Design notes on a nanobody against the helicase ATP-binding domain of rice DEAD-box helicase 17

An arginine on one helix gives this site much of its character: its positive charge sits beside tyrosines and a second basic residue, while a short walk away the surface turns to glutamine, leucine and histidine. The target is the helicase ATP-binding domain of DEAD-box ATP-dependent RNA helicase 17 from rice, Oryza sativa subsp. japonica. Structures and outcomes alike in this document were computed, not measured, and whether any of these designs binds in reality is unknown.

Target sequence: IPVAMSGQHMLVKAATGTGKTLAYLAPIVHLLQMREPRVERTDGTFALVLVPTRELCLQVYGIAQQLVHRFHWLVPGYIMGGENRAKEKARLRKGISILIATPGRLLDHLQHTSSFVYPNMRWIVFDEADSILELGFGKALEDILEHLGSRNDTSNQNKNKMEPMKRQNLLLSATLNEKVNRLAKISLKNPVMI

Starting nanobody, the first parent sequence: EVQLVESGGGLVQAGGSLGLSCSASGLTFKFYVMGWYRQAPGKQREFVARIFFLGITDYADTVKGRFTISRDNAKNTVYLQMNSLKPEDTAVYYCSSYLEPDDLYWGQGTLVTVSS

A model of the two together, with the target as the first chain:
């Protein structure tokens, strides 16, 4: 996955599968485990993976757990509907390095969970973007992107000694319809098509 | 309500073999990290083995090469094959599972006794 390691934004036409999940998670984990100084939980979220369903959320999370099991300082987590919101808030406050989420619950936390720390976010991945949009999450995604593009005044109280990485966004979709192309236009900068 | 039920414990002579199994219900088994821990009398519970979503395994140094963990997602079952058993392996063996490492589920345990 040399293009994923290049820092370029990507639009990938492919059906979702275990191989495609590894294709984006493996480079992310590789780059994160190499960071000097080591990632700390207080640095918050570096990678966000947006998925349409609880099942895909758990699938991606499980793969992330396997990839990081030897890198104990890298902490994966999930945020999805139907889970205990207070537990999610506590985990976000403690810090989740690689976050897998469904759009609705994530937007709720972005709007209402002030302890959610994300100024170091480098990767946003849309996995099954066509499915996310078919389920009606288009507006939620726009709102999420707006929140992630704005500076939170409280984020200036975090450690700012780490160099911020330039953001790299990846969009994976089985179909490239009009809604997916619109999402790509608002979320990807000069993407490499695959 | 996640339930984990171990079976296969018993008495075995040193150098022998024993297979444990753990049947899981109340969870979507394939997504869970499954594992085995053990607790000898007077000692703290210790990690033995775990198996991840796609089959990557992790073993305690004291059992590496002698024990093999495996899973059958169709049967919602995790196994621990224990070979070359030593008296030091005597313990109650507990099945474990988690999605989040802080939220472990435990079985009731099955006793393994290895005689000299």
């Amino acid at each position: 996955i040399p293009v994923a390691m290049s820092g370029q934004h990507m639009l990938v036409k492919a059906a979702t599968g275990t191989g495609k999940t590894l294709a984006y998670l493996a480079p992310i984990v590789h780059l994160l485990q190499m960071r000097e100084p080591r990632v700390e939980r207080t640095d918050g979220t570096f990678a966000l993976v947006l998925v349409p369903t609880r099942e895909l959320c758990l699938q991606v999370y499980g793969i992330a757990q396997q990839l990081v099991h030897r890198f104990h300082w890298l902490v994966p987590g999930y945020i999805m509907g139907g889970e205990n919101r207070a537990k999610e808030k506590a985990r976000l406050r403690k810090g989740i390095s690689i976050l897998i989420a469904t759009p609705g619950r994530l937007l709720d936390h972005l709007q209402h969970t002030s302890s959610f720390v994300y100024p170091n976010m480098r990767w946003i991945v849309f996995d099954e973007a066509d499915s996310i949009l078919e389920l009606g999450f288009g507006k939620a995604l726009e709102d999420i992107l707006e929140h992630l593009g704005s500076r939170n005044d409280t984020s200036n109280q975090n450690k700012n000694k780490m160099e911020p990485m330039k953001r790299q966004n990846l969009l994976l979709s089985a179909t490239l319809n009009e809604k997916v192309n619109r999402l790509a236009k608002i979320s990807l900068k000069n993407p490499v098509m695959i | 309500e996640v339930q984990l039920v171990e079976s296969g414990g018993g008495l075995v002579q040193a150098g022998g073999s024993l297979g444990l199994s753990c049947s899981a219900s109340g969870l979507t088994f394939k997504f869970y990290v499954m594992g085995w821990y053990r607790q000898a009398p007077g000692k703290q519970r210790e990690f033995v083995a775990r198996i991840f979503f796609l089959g990557i395994t992790d073993y305690a140094d004291t059992v590496k090469g002698r024990f093999t963990i495996s899973r059958d997602n169709a049967k919602n079952t995790v196994y621990l094959q224990m070979n070359s058993l030593k008296p030091e392996d005597t313990a109650v063996y507990y099945c474990s599972s988690y999605l989040e490492p802080d939220d472990l589920y435990w079985g009731q345990g099955t006793l393994v006794t290895v005689s000299s």

Residues are numbered sequentially along each chain as shown. The arginine is the target's Arg91, with Lys87 on the same helix and Tyr61 and Tyr78 close by. The binder's CDR3 covered this end: Glu100 and Asp103 formed salt bridges with Arg91, Asp103 also paired with Lys87, and Leu99 lay against Leu58 while its backbone hydrogen-bonded to Tyr61 and Gln65. CDR2 covered the other end, around the target's Gln66 and His69, through Phe52, Phe53, Leu54, Gly55 and Ile56. In CDR1, Phe31 rested on Glu55, Leu58 and Gln59, and Lys30 formed a salt bridge with Glu55.

Trial 1 combined p.Ile56Lys in CDR2 with p.Tyr98Trp and p.Asp103Arg in CDR3. Ile56 had rested on the target's Gln66, Tyr98 had made only slight contact with Gln65, and Asp103 had held salt bridges with Lys87 and Arg91. The triple mutant ranked lower than the parent sequence in the predictions, so the parent stayed. None of the three new side chains could be placed dependably in the model. A likely contributor was p.Asp103Arg, which put a positive charge where a negative one had faced two basic residues, but the three effects cannot be separated.

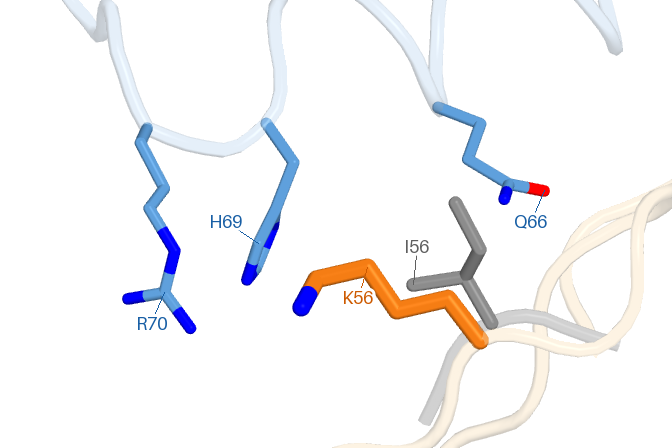
Close-up of p.Ile56Lys, with the old side chain in gray, the new one in orange and the target's Gln66, His69 and Arg70 in blue. In every panel, a dashed line is a polar contact in that particular model; some don't hold up in repeat predictions, and the text doesn't count them.

Trial 2 made p.Glu100Gln in CDR3. Glu100 had lain against the target's Arg91 and paired with its charge. Predicted affinity increased, and the substitution was carried into the parent sequence. Gln100 now contacted Tyr61 and Tyr78 as well as Arg91, and the binder's Asp102 took up a salt bridge with Arg91, although the backbone hydrogen bond from Gly55 to Gln66 was lost. An uncharged side chain probably suited the two tyrosines better, with neighboring acids still there to answer the arginine.

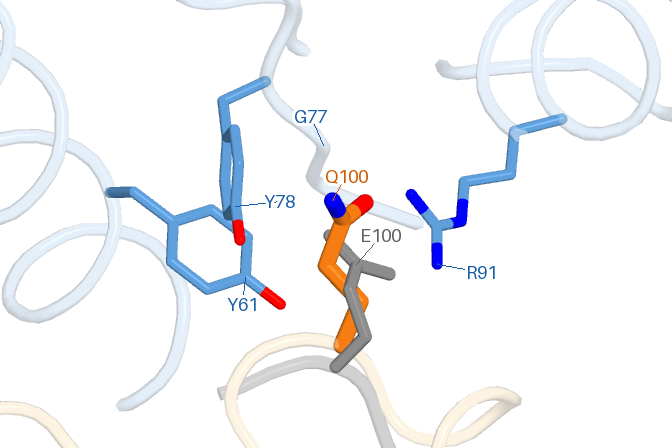
Close-up of p.Glu100Gln with the target's Tyr61, Gly77, Tyr78 and Arg91.

Trial 3 turned to the end of CDR2 with p.Asp58Tyr. Asp58 had hydrogen-bonded to the target's His69. The tyrosine version ranked lower by computation and was not kept. Tyr58 still lay against His69, but without the hydrogen bond; losing that polar partner may have outweighed the added aromatic surface.

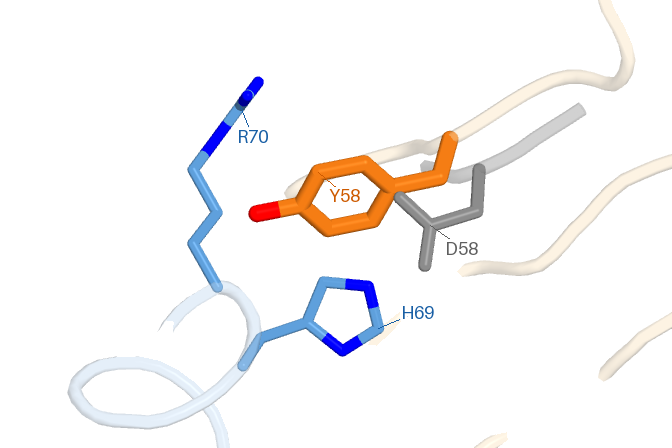
Close-up of p.Asp58Tyr with the target's His69 and Arg70.

Trial 4 made p.Ile56Leu in CDR2. In the parent sequence, Ile56 rested on the target's Gln66 and His69. This substitution ranked higher in the predictions and joined the parent sequence. Leu56 touched the same two residues, and the binder's Asp58 gained contact with His69. Both side chains are greasy and equal in size, so the contacts explain little of the gain; the different branching may have mattered.

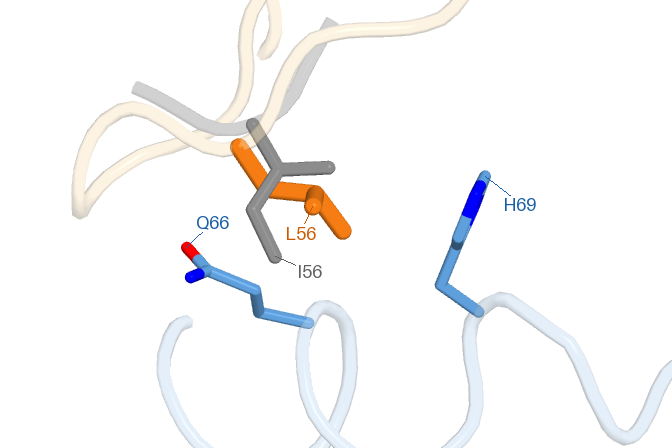
Close-up of p.Ile56Leu with the target's Gln66 and His69.

Trial 5 tested p.Leu54His, also in CDR2. Leu54 sat against the target's Gln66 and hydrogen-bonded to it through its backbone. Predicted affinity decreased sharply, and the parent sequence was retained. His54 reached Ile63 and Gln66, but the backbone hydrogen bond was gone. Its loss, along with the exchange of a greasy side chain for a more polar one, is a reasonable suspect.

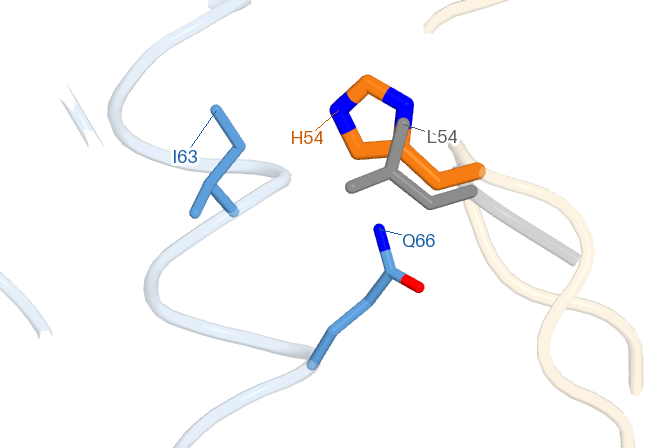
Close-up of p.Leu54His with the target's Ile63 and Gln66.

Trial 6 made p.Pro101Asp in CDR3, where Pro101 had brushed the target's Tyr61 and Gln65. The variant was predicted to bind less well and was dropped. Yet the model showed several new contacts: Asp101 formed a salt bridge with Arg41, Asp103 formed one with Arg91, Gln100 hydrogen-bonded to the backbone of Tyr78, and Leu99 met Tyr61. Only the contact between Asp58 and His69 disappeared. These contacts do not explain the drop.

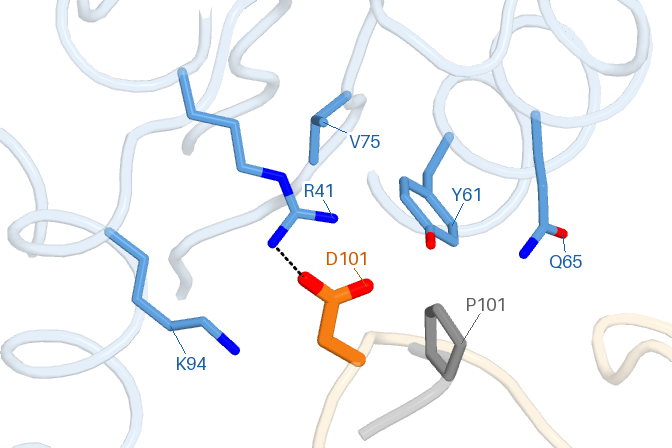
Close-up of p.Pro101Asp with the target's Arg41, Tyr61, Gln65, Val75 and Lys94.

Trial 7 joined p.Gly55Asn and p.Asp58Tyr in CDR2 to p.Leu99Ile in CDR3. Gly55 had grazed the target's Gln66, Asp58 had rested on His69, and Leu99 had covered Leu58 and Tyr78 while its backbone hydrogen-bonded to Tyr61 and Gln65. Together the substitutions ranked lower by prediction, leaving the parent sequence unchanged. Ile99 kept both backbone hydrogen bonds and touched Tyr61 and Tyr78, but no longer Leu58. Asn55 and Tyr58 met the same residues as before, and Leu56 lost His69. Elsewhere, Val33 gained contact with Gln65 and Asp103 a salt bridge with Arg91. Less greasy contact with Leu58 may have hurt, but no single substitution can be blamed.

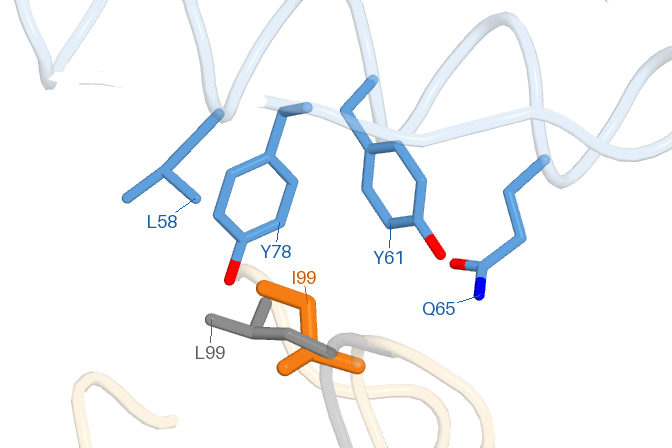
Close-up of p.Leu99Ile with the target's Leu58, Tyr61, Gln65 and Tyr78.

Trial 8 returned to CDR3 with p.Gln100Met. Gln100 had lain across the target's Tyr61, Tyr78 and Arg91. Predicted affinity was essentially unchanged, and the parent sequence kept its glutamine. Met100 covered the same three residues and added Gly77, while Asp103 gained a salt bridge with Arg91. Both side chains are uncharged and of similar length, which may be why they scored alike.

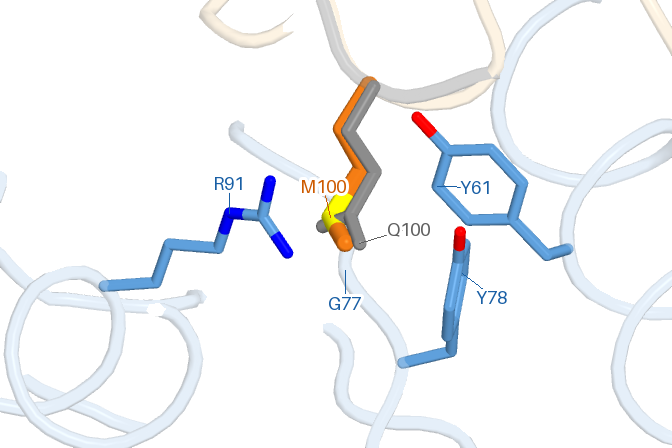
Close-up of p.Gln100Met with the target's Tyr61, Gly77, Tyr78 and Arg91.

Trial 9 made p.Leu56Tyr in CDR2, at a leucine resting on the target's Gln66 and His69. The tyrosine ranked lower in the predictions and was set aside. Tyr56 kept Gln66 and hydrogen-bonded to Arg70, but lost His69, to which Asp58 now hydrogen-bonded. The bulkier ring was probably a poorer fit for this spot than leucine.

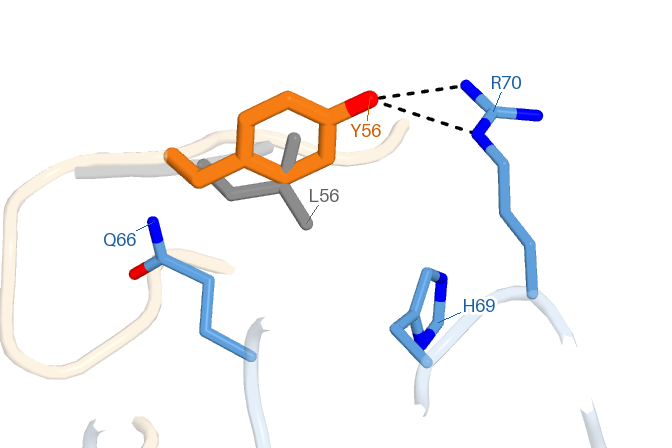
Close-up of p.Leu56Tyr with the target's Gln66, His69 and Arg70.

Trial 10 made p.Gln100Asp, again where Gln100 contacted the target's Tyr61, Tyr78 and Arg91. Predicted affinity decreased, so the parent sequence stood. Asp100 formed a salt bridge with Arg91 but gave up both tyrosines. Asp102 switched its salt bridge from Arg91 to Lys94, and Phe52 lost Gln65. The shorter, charged side chain apparently gained less from the arginine than it lost in tyrosine contact.

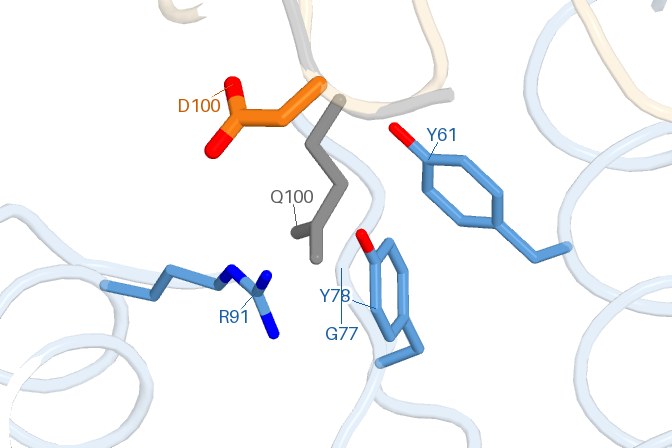
Close-up of p.Gln100Asp with the target's Tyr61, Gly77, Tyr78 and Arg91.

Trial 11 placed the opposite charge at the same position with p.Gln100Lys, replacing the same contacts with Tyr61, Tyr78 and Arg91. The computed ranking fell a long way, and the substitution was rejected. Lys100 found a salt bridge with the target's Glu83 and still touched Tyr78 and Arg91, but lost Tyr61. Its positive charge close to that of Arg91 probably caused repulsion.

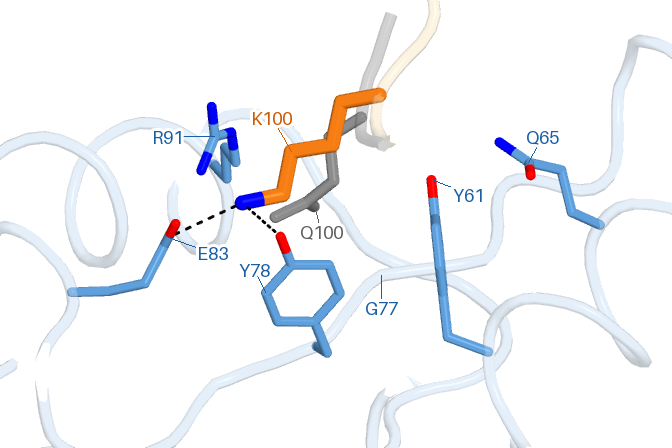
Close-up of p.Gln100Lys with the target's Tyr61, Gln65, Gly77, Tyr78, Glu83 and Arg91.

Trial 12 combined p.Val33Tyr in CDR1 with p.Asp102His and p.Asp103Pro in CDR3. Val33 had made slight contact with the target's Gln65, Asp102 had a salt bridge with Arg91, and Asp103 had one with Lys87. The combination ranked far lower by prediction, and the parent sequence continued. The model gave no reliable position for any of the new side chains. Removing two acids that faced basic residues is a plausible cause, though p.Val33Tyr may have contributed.

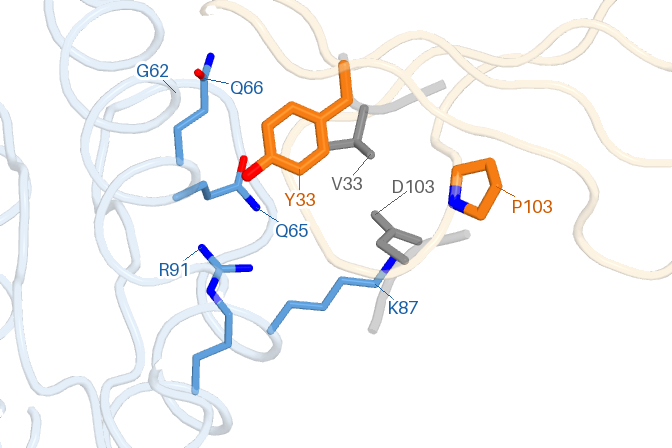
Close-up of p.Val33Tyr and p.Asp103Pro with the target's Gly62, Gln65, Gln66, Lys87 and Arg91.

Trial 13 made p.Phe52His in CDR2. Phe52 had spread over the target's Gln65, Gln66 and His69. Predicted affinity decreased, and phenylalanine stayed. His52 touched only Gln66, and Leu56 lost its contact with that residue. New hydrogen bonds, from the backbone of Phe53 to Gln66 and from Asp58 to His69, evidently did not compensate. The smaller, more polar ring probably covered too little surface.

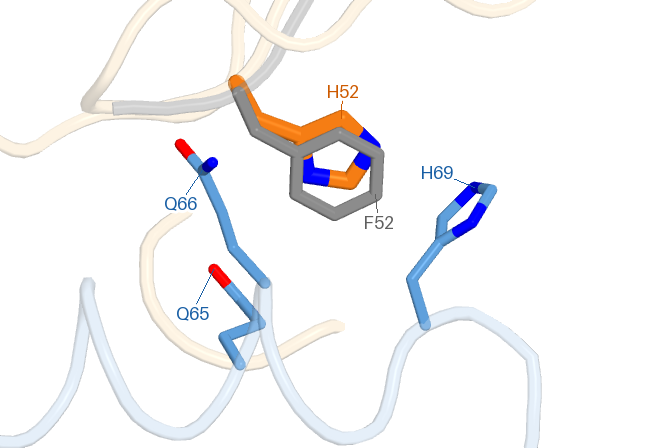
Close-up of p.Phe52His with the target's Gln65, Gln66 and His69.

Trial 14 made p.Phe31Pro in CDR1, where Phe31 lay over the target's Glu55, Leu58 and Gln59. The proline variant ranked lower in the predictions and went no further. Pro31 met Leu58 and Gly62 only. Lys30 formed a salt bridge with Glu83 but came near the like charge of Arg54; Leu99 gained Tyr61, while Phe53 lost Gln59 and Gly62 and Asp58 lost His69. Loss of the broad aromatic side chain is the simplest explanation.

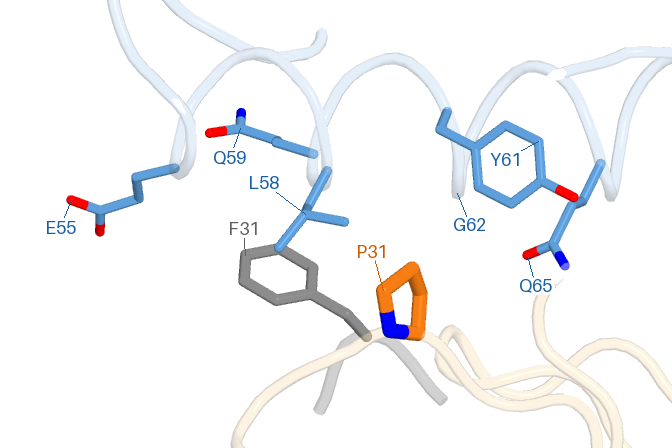
Close-up of p.Phe31Pro with the target's Glu55, Leu58, Gln59, Tyr61, Gly62 and Gln65.

Trial 15 combined p.Phe52Tyr and p.Phe53Tyr in CDR2 with p.Leu104Pro at the end of CDR3. Phe52 had covered the target's Gln65, Gln66 and His69, Phe53 had covered Gln59 and Gly62, and Leu104 had no steady contact with the target. Predicted affinity increased, and all three substitutions entered the parent sequence. Both tyrosines kept the contacts of the phenylalanines they replaced, Pro104 still made none, and Asp58 gained a hydrogen bond to His69. Tyrosine keeps the aromatic ring and adds a polar group, which may suit this glutamine-rich surface, but the gain cannot be assigned to any one of the three.

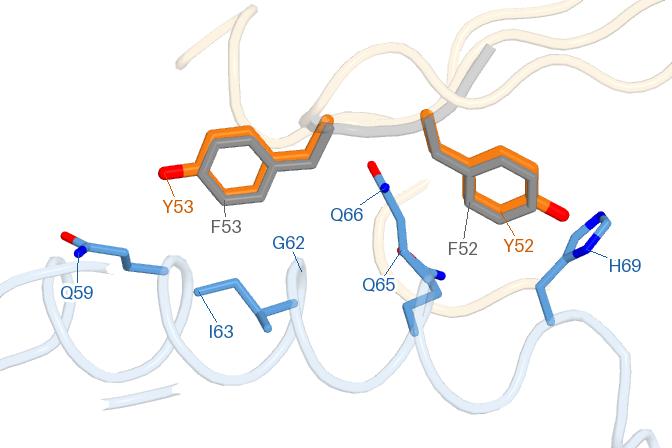
Close-up of p.Phe53Tyr and p.Phe52Tyr with the target's Gln59, Gly62, Ile63, Gln65, Gln66 and His69.

Trial 16 made p.Leu56Gln in CDR2, where Leu56 rested on the target's Gln66 and His69. The variant ranked far lower by computation, and leucine was kept. Gln56 touched both residues and even added a hydrogen bond to His69. The contacts therefore do not show the cost; a polar side chain in a place that favored a greasy one is the likeliest reading.

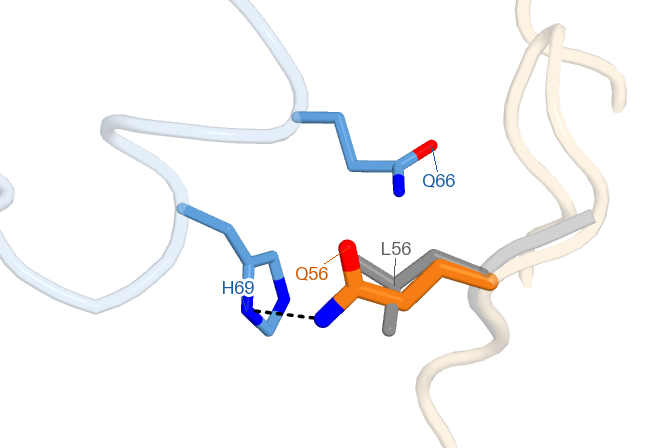
Close-up of p.Leu56Gln with the target's Gln66 and His69.

Trial 17 made p.Leu54Ser, also in CDR2. Leu54 had rested on the target's Gln66 and hydrogen-bonded to it through its backbone. Predicted affinity decreased sharply, so the parent sequence was unchanged. Ser54 still touched Gln66 and hydrogen-bonded to it, though no longer through the backbone. Tyr52 and Leu56 lost Gln66, and Tyr53 lost Gln59. The small, polar serine probably left too little greasy surface here.

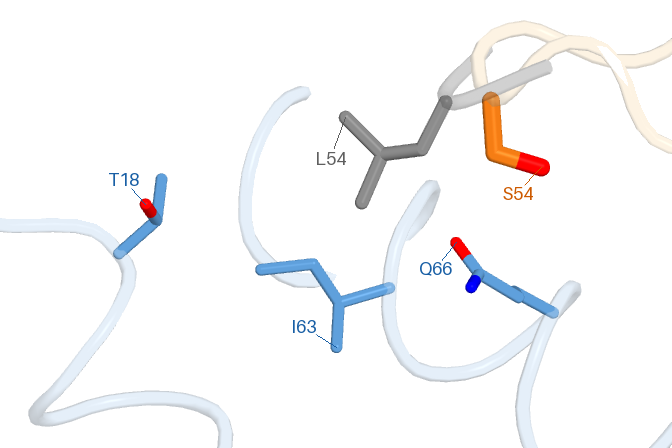
Close-up of p.Leu54Ser with the target's Thr18, Ile63 and Gln66.

The best design overall was therefore the parent sequence established in trial 15. It carried p.Glu100Gln, p.Ile56Leu, p.Phe52Tyr, p.Phe53Tyr and p.Leu104Pro, and was predicted to bind far better than the starting nanobody.

Best design: EVQLVESGGGLVQAGGSLGLSCSASGLTFKFYVMGWYRQAPGKQREFVARIYYLGLTDYADTVKGRFTISRDNAKNTVYLQMNSLKPEDTAVYYCSSYLQPDDPYWGQGTLVTVSS

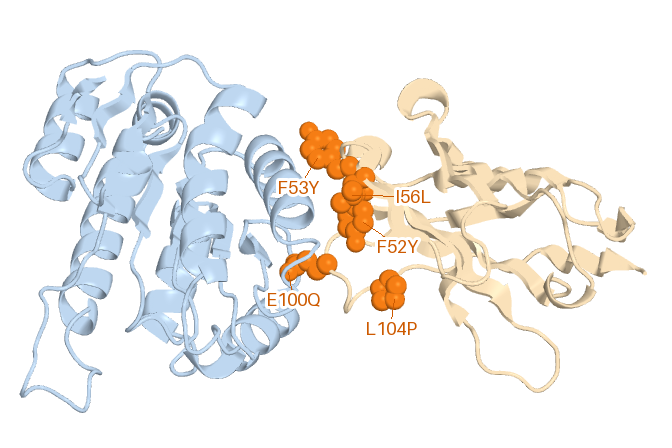
The whole complex, with the target in pale blue, the binder in pale orange and the side chains that differ from the start shown as orange spheres.

For this target, the predictions favor a binder that meets the Gln66 and His69 end with greasy and aromatic side chains. Leucine was preferred at binder positions 54 and 56: histidine or serine at 54 cost a great deal, and at 56 isoleucine, tyrosine and glutamine all ranked below it. An added hydrogen bond did not rescue a polar replacement at either position. Broad aromatics are favored at 31 and 52, where proline and histidine respectively did worse. Tyrosines at 52 and 53 look promising, but they were tested only together and alongside p.Leu104Pro. Aspartate is favored at 58, beside His69.

At the Arg91 end, the predictions favor a long, uncharged side chain at position 100 that can lie across Tyr61 and Tyr78; glutamine and methionine were equivalent. Acids there ranked lower despite pairing with Arg91, and lysine was much worse. Negative charge seems better placed at 102 and 103, facing Arg91 and Lys87, though the evidence comes only from combined substitutions. Proline at 101 and leucine at 99 are worth keeping, the latter with similar caution because isoleucine was tried only in combination. Above all, the predictions advise against putting positive charge beside Arg91 or trading the greasy contacts around Gln66 for polar ones.